The starting design is a 94-residue minibinder that lays its strands across a bacterial 8-oxo-dGTP diphosphatase.

Target sequence: MKHYEVVAAVFTDEQDRIYCARRKNDGELASKWEFPGGKIEAGETSEEALIREIKEELSADIEVLDYITTVNHQYTSFKLTMHAYYTKIKKGNLVLSEHTGEKWLKRKDLMTLDWAPADIPIVEILMKNMG

Starting binder: MKNIEIELKEKFEQTATNNNGVLEFVVYEFEAKVGDDIYPVQMAFAKEGDEYEPKIGMTVGDRIKSFDPEIDDLLSDEEAKEFAEKLVKEFEEQ

Predicted structure:
Amino acid sequence: MKHYEVVAAVFTDEQDRIYCARRKNDGELASKWEFPGGKIEAGETSEEALIREIKEELSADIEVLDYITTVNHQYTSFKLTMHAYYTKIKKGNLVLSEHTGEKWLKRKDLMTLDWAPADIPIVEILMKNMG
Amino acid sequence: MKNIEIELKEKFEQTATNNNGVLEFVVYEFEAKVGDDIYPVQMAFAKEGDEYEPKIGMTVGDRIKSFDPEIDDLLSDEEAKEFAEKLVKEFEEQ
Repeated sequence: MKHYEVVAAVFTDEQDRIYCARRKNDGELASKWEFPGGKIEAGETSEEALIREIKEELSADIEVLDYITTVNHQYTSFKLTMHAYYTKIKKGNLVLSEHTGEKWLKRKDLMTLDWAPADIPIVEILMKNMG
Repeated sequence: MKNIEIELKEKFEQTATNNNGVLEFVVYEFEAKVGDDIYPVQMAFAKEGDEYEPKIGMTVGDRIKSFDPEIDDLLSDEEAKEFAEKLVKEFEEQ
């Protein structure tokens, strides 16, 4: 059984809103919402992977901040381990390339989106840490 | 009164680890068919240590609900389905 190891970036703004990205409308998770990120490649640390993925997907240079959690999720055909970190934009603006939508939401409103299932534990942790 | 049909599409059991320990999650994805309309219903349940803190969200187009039901233990699959049907019925009566 395949096992993917991925990273996810949680951006916050000065109003403590959370950046949410909508997946493109193809594949099994079409149009689901997610925290941006991607697979860790051979030889990368989690931080290196996150920096690379955000540059590729959102055209931004980032600083990786505090670790949030590691989610272990079992899909029917594969296992997913996802490491989530708070992140900060160092240079540039977040500019969609593959995602079809974006929202900055207050923590209390996060569950108004149709999340990819593996991202839900991150959502719950973020909502529990509301001020 | 419209017919409501609830179908369990997926059930996910997950863990999340942080500096405080391991959180356990159960996520249900139901599909609600209400007359000719079909929409997803996601229900997430989280347990941290000895405490159980359910969070439930439901999205229908731009109409959304999020609430903290007073539930102090995990629901069985059938209980979760019944609760989802209750929520959909209440949502439709708004």

The binder's first strand pairs with a target strand, T15 and T17 making backbone hydrogen bonds to target N72 and T70. Binder L23, F25 and V27 cover the target helix bearing I120, P121, E124 and I125, while binder Q42 and T59 reach the target backbone at W115 and T112.

All structures and changes in binding described here are a computer model's predictions, not measurements. Each step mutates the best design so far, called the incumbent.

## Step 1: Strand 1

Q: Binder A16 grazes target V71 and its surroundings, and T17 bonds through its backbone to target Y67, T69 and T70. What does A16P/T17H do?

A: Predicted binding is weaker, and the variant cannot be placed reliably. Proline lacks a backbone NH and may distort the pairing strand, though its effect cannot be separated from the histidine's.

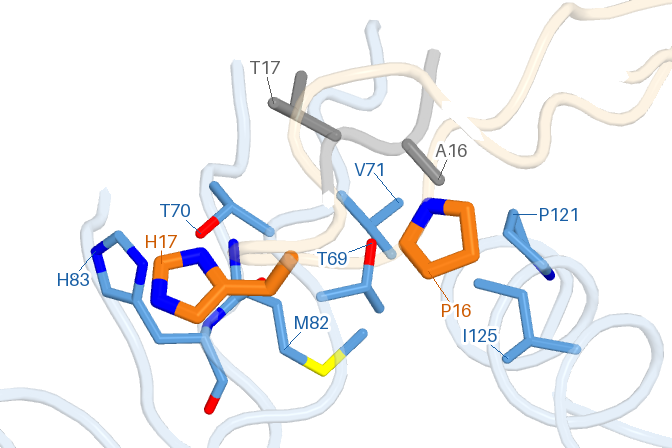
A16P/T17H, overlaid on the earlier pose near target T69, T70 and V71, with old side chains gray, new ones orange and target residues blue. Only one of the repeated predictions is pictured each time, with dashes for its possible hydrogen bonds; only those that persist from model to model count as bonds in the text.

## Step 2: Position 58

Q: In strand 4, binder M58 only brushes target M111. Is M58L expected to help or hurt?

A: It is expected to help, and it enters the incumbent. L58 itself merely skims target T112, but binder T59 now pairs backbones with T112, Q42 bonds to target D114, and A44 meets target E124. Although T15 loses its pairing, leucine may help indirectly by resettling the sheet.

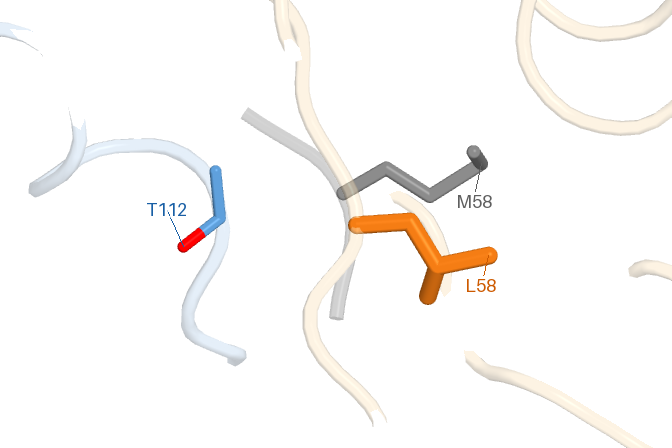
M58L beside target T112, with the old binder overlaid on the new pose.

## Step 3: Three strands

Q: Binder Q14 hydrogen-bonds to target H73 and P117, and Q42 to D114 and W115. Binder K55 rests against target M111, E124 and M127, and L58 skims T112. How does Q14I/Q42Y/K55F/L58M fare?

A: Predicted affinity falls. I14 keeps its neighbors without hydrogen bonds, Y42 bonds to target D114 but not W115, and neither F55 nor M58 holds a steady contact. Undoing M58L plausibly explains part of the loss.

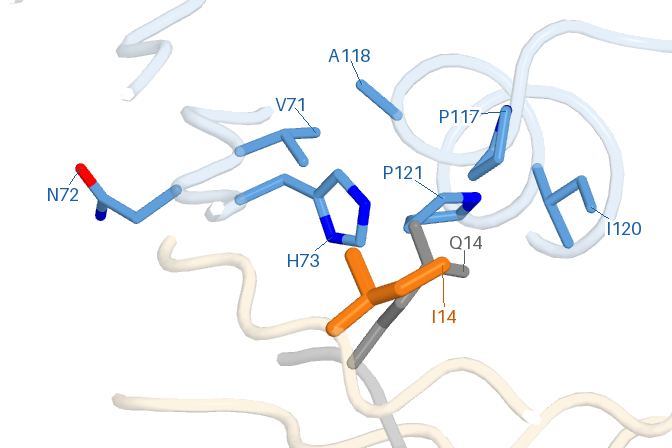
Q14I among target H73, P117 and P121.

## Step 4: A loop residue

Q: Binder N19 sits in a loop, in faint contact with target Y67. What follows from N19T?

A: The mutation is predicted to diminish binding. T19 touches Y67 just as lightly, so the contacts do not explain the result.

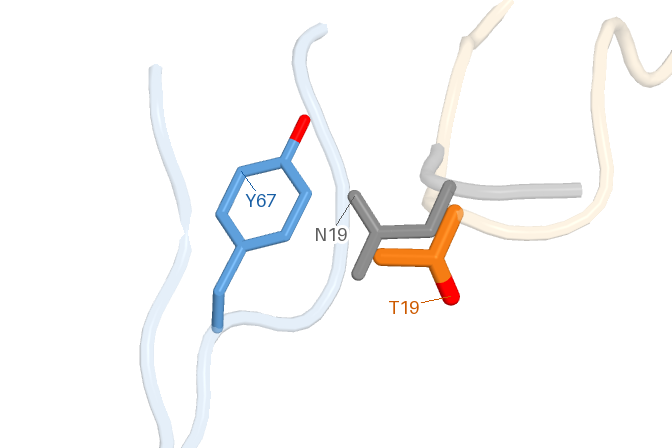
N19T next to target Y67.

## Step 5: Two polar side chains

Q: Binder Q42, in strand 3, bonds to target D114 and W115. T59, in strand 4, bonds to target T112 and leans on L113. What about Q42L/T59S?

A: The pair is expected to hurt, and no dependable pose emerges. Leucine cannot make glutamine's side-chain hydrogen bonds, a possible cause, but neither mutation is tested alone.

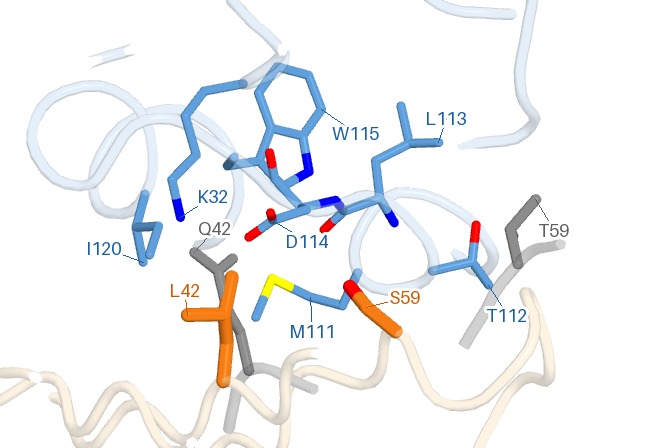
Q42L/T59S along target T112, L113, D114 and W115.

## Step 6: Around the rim

Q: Binder T15 grazes target V71 and N72, E48 forms a salt bridge with target K128, T59 holds target T112 and L113, and I64 contacts target D109 and T112. What does T15L/E48W/T59Y/I64N bring?

A: Predicted binding is weaker despite new contacts. L15 pairs with target N72, W48 covers target E124, I125 and K128, and Y59 and N64 bond to the target backbone. These may not repay the loss of the salt bridge, T59's pairing and Q42's bond to target D114.

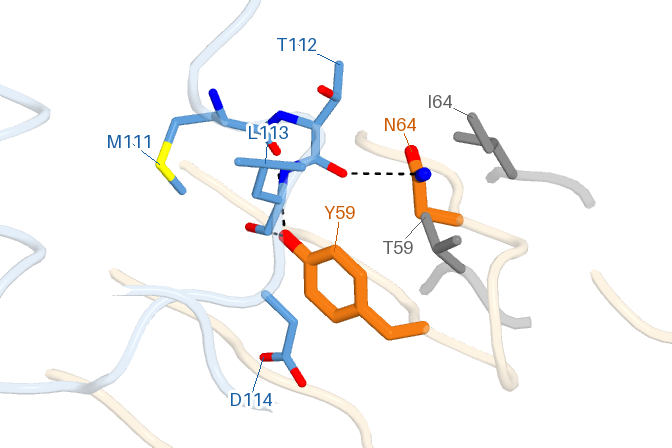
T59Y/I64N near target M111 through D114, with the old binder overlaid on the new pose.

## Step 7: Positions 29 and 66

Q: Binder E29, in strand 2, forms a salt bridge with target K32, while S66, in strand 5, brushes target K108, D109 and T112. Which way does E29K/S66N go?

A: Predicted affinity falls. K29 gains a salt bridge to target D114, and N66 bonds to target D109. However, K29 sits near the positive K32, and binder Q42 loses D114, so repulsion and competition may outweigh the gains.

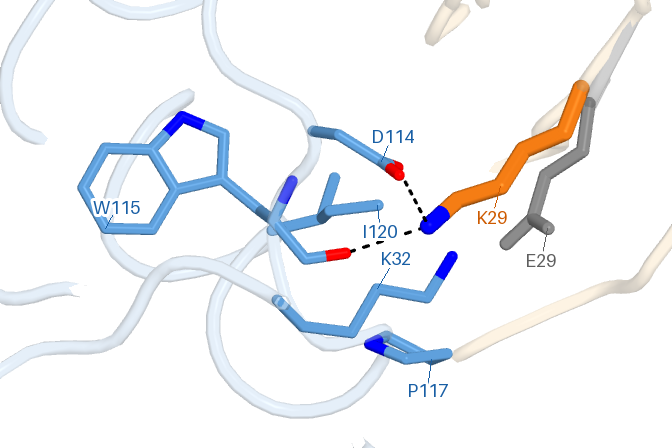
E29K with target K32, D114 and W115.

## Step 8: Light contacts

Q: Binder N18 lightly touches target Y67 through T69, F45 and A46 graze target E124, and I56 grazes target M111. Does N18Q/F45D/A46G/I56T matter?

A: Yes, predicted binding is far weaker, with no trustworthy placement. Replacing hydrophobic strand residues with polar ones and adding a flexible glycine could destabilize the binder's own sheet.

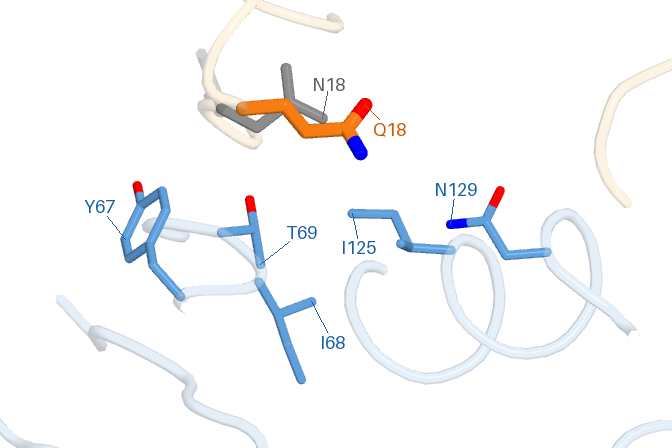
N18Q near target Y67, I68 and T69.

## Step 9: Position 57

Q: Binder G57, in strand 4, makes only glancing contact with target M111 and T112. What happens with G57F?

A: Predicted affinity falls sharply, and the binding arrangement becomes uncertain. Glycine probably lets the strand approach the target where there is no room for a ring.

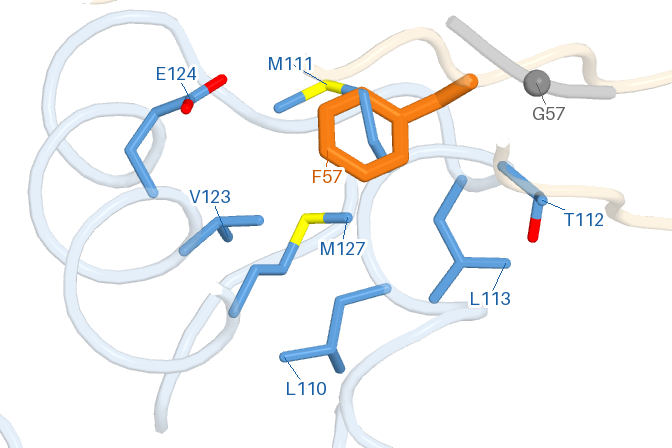
G57F, overlaid on the earlier pose, amid target M111, T112 and M127.

## Step 10: Four strands

Q: Binder F12 lies against target H73 and P117, and P40 against D114. Binder L58 and K65 both skim target T112. How does F12Y/P40S/L58S/K65E compare?

A: It is predicted to diminish binding and yields no reliable complex. Losing the previously helpful L58 may contribute, but any of the mutations could be responsible.

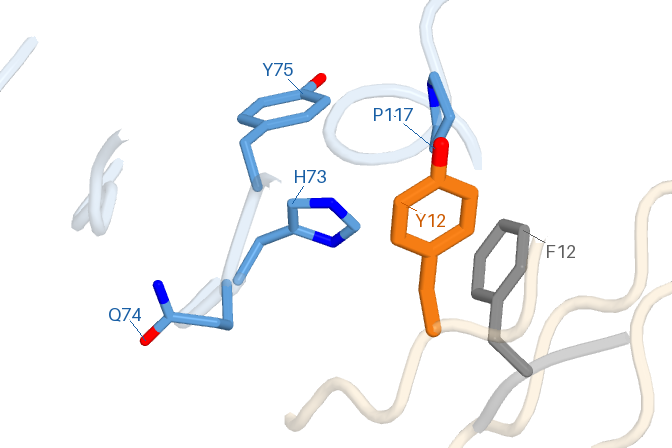
F12Y beside target H73, Y75 and P117.

## Step 11: Strands 1, 2 and 5

Q: Binder F12 contacts target H73 and P117, L23 meets target I125, E29 pairs with target K32, and S66 brushes the target around D109. What is the effect of F12L/L23F/E29N/S66A?

A: These mutations are expected to hurt, and the pose is left unresolved. Resizing hydrophobic side chains while removing a salt-bridging charge may spoil the fit.

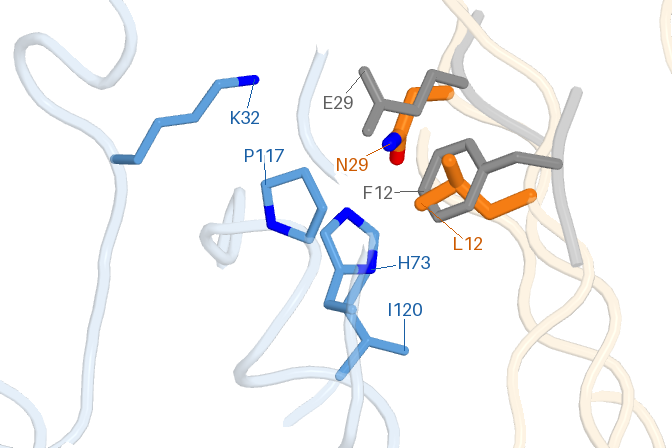
F12L/E29N near target K32, H73 and P117.

## Step 12: Positions 14 and 44

Q: Binder Q14, in strand 1, bonds to target H73 and the P117 backbone and touches P121. A44, in strand 3, meets target M111 and E124. What does Q14L/A44V do?

A: Predicted binding is much stronger, making this the incumbent. L14 nestles among target H73, P117, I120 and P121, while V44 contacts target M111 and I120. Both newly reach I120, suggesting that burying this hydrophobic patch outweighs the lost hydrogen bonds. The credit belongs to the pair.

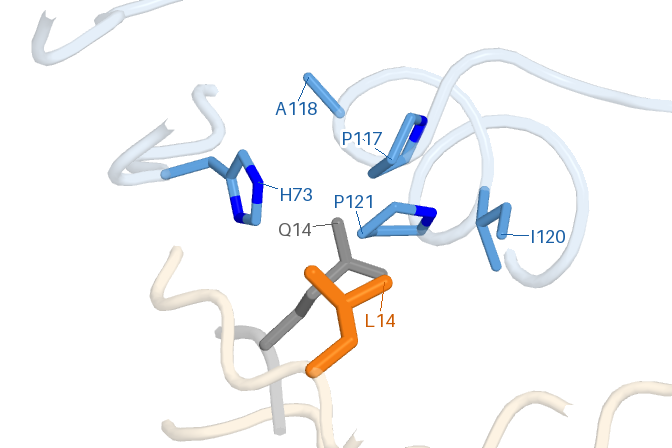
Q14L among target H73, P117, I120 and P121.

## Step 13: Strand 3

Q: Binder P40 rests on target D114, and E48 forms a salt bridge with target K128 while sitting near the like-charged E124. How does P40F/E48K fare?

A: Predicted affinity falls. F40 still touches D114, but K48 now faces the positive K128. Binder E29 and Q42 also lose target K32 and D114, respectively, so poorer polar interactions are a plausible cause.

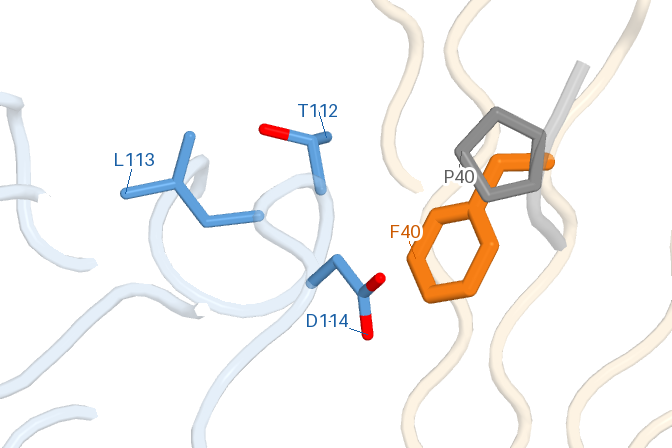
P40F by target L113 and D114, with the old binder overlaid on the new pose.

## Step 14: Position 25

Q: Binder F25, in strand 2, covers target I120, P121 and E124. What comes of adding a hydroxyl through F25Y?

A: It is predicted to diminish binding greatly. Y25 hydrogen-bonds to E124 but leaves I120, and binder K55 loses its salt bridge to E124. In this incumbent, the new bond seems not to repay the contacts it displaces.

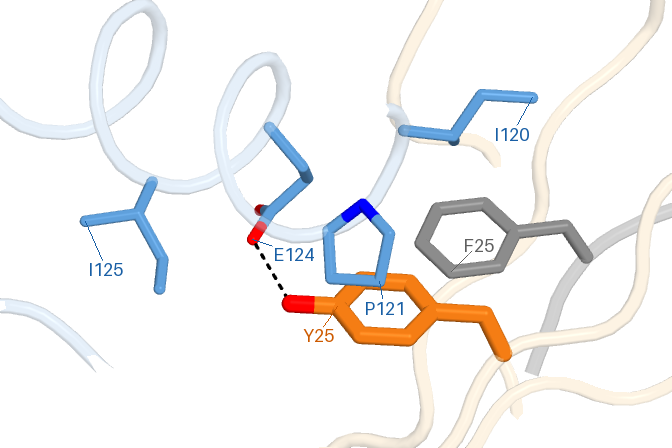
F25Y against target I120, P121 and E124.

## Step 15: Strands 1, 3 and 5

Q: Binder T17 now just grazes target T70, Q42 bonds to target D114 and W115, V44 covers target M111 and I120, and S66 bonds to target K108 and D109. What about T17P/Q42Y/V44S/S66A?

A: The set is expected to hurt badly, and no convincing pose is found. A proline in the pairing strand, a polar serine on the hydrophobic patch and lost hydrogen bonds could all contribute.

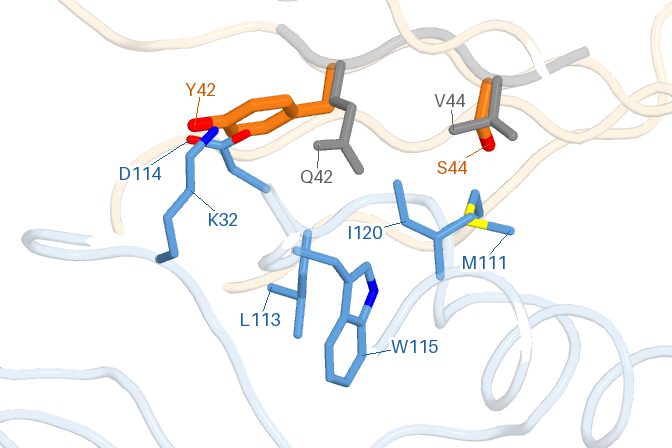
Q42Y/V44S, overlaid on the earlier pose, near target M111, D114, W115 and I120.

## Step 16: Strands 2, 3 and 4

Q: Binder F25 covers target I120, P121 and E124, P40 touches target D114, E48 pairs with target K128, and T59 contacts target K103, T112 and L113. Which way does F25Y/P40F/E48K/T59S go?

A: Predicted affinity rises, and all four mutations are kept. Y25 bonds to target E124, F40 spans target L113 and D114, K48 has no lasting contact, and S59 only brushes target T112. Binder F12 gains target I120, and Q42 trades target D114 for the M111 backbone.

F25Y and P40F/E48K are each predicted to hurt separately, so context matters. The smaller S59 may let the sheet accommodate them, but the contacts do not establish this.

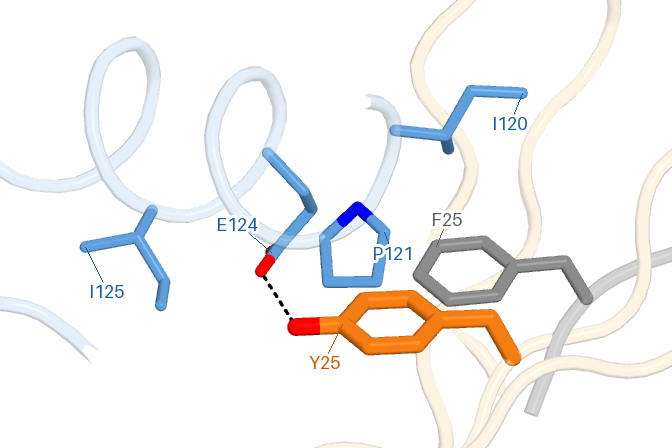
F25Y with target I120, P121, E124 and I125.

## The resulting design

The best design overall comes from step 16 and carries Q14L/F25Y/P40F/A44V/E48K/M58L/T59S. Its predicted binding is far stronger than the starting design's, and its interface is modelled with confidence.

Final binder: MKNIEIELKEKFELTATNNNGVLEYVVYEFEAKVGDDIYFVQMVFAKKGDEYEPKIGLSVGDRIKSFDPEIDDLLSDEEAKEFAEKLVKEFEEQ

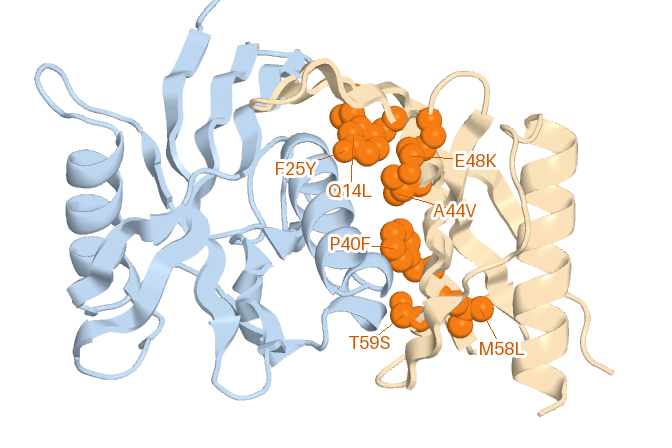
The final complex, with the target pale blue, the binder pale orange and side chains that differ from the start as orange spheres.

## What this target wants

The predictions favor hydrophobic cover over target M111, P117, I120, P121 and I125. Binder L14 and V44, which together give the largest predicted gain, supply it alongside the aromatic F12 and the aliphatic L23 and V27. Next to this patch, the favored designs keep a regular first strand, with binder T17 pairing with target T70 in the final complex.

Around target K108 through D114, the final model mixes hydrogen-bonding side chains at binder Q42 and S66 with nonpolar ones at F40 and I64. Leucine is preferred to methionine at binder position 58 despite little direct contact. Position 25 holds an aromatic ring over target P121 and E124, but Y25, F40, K48 and S59 are favored only as a set.

The predictions argue most directly against a bulky ring at binder G57, and against F25Y or N19T alone. Combined mutations also suggest avoiding proline in the pairing strand and polar replacements for binder V44, F45 and I56. An added hydrogen bond or salt bridge is no guarantee of stronger predicted binding, and should be weighed against the contacts it displaces.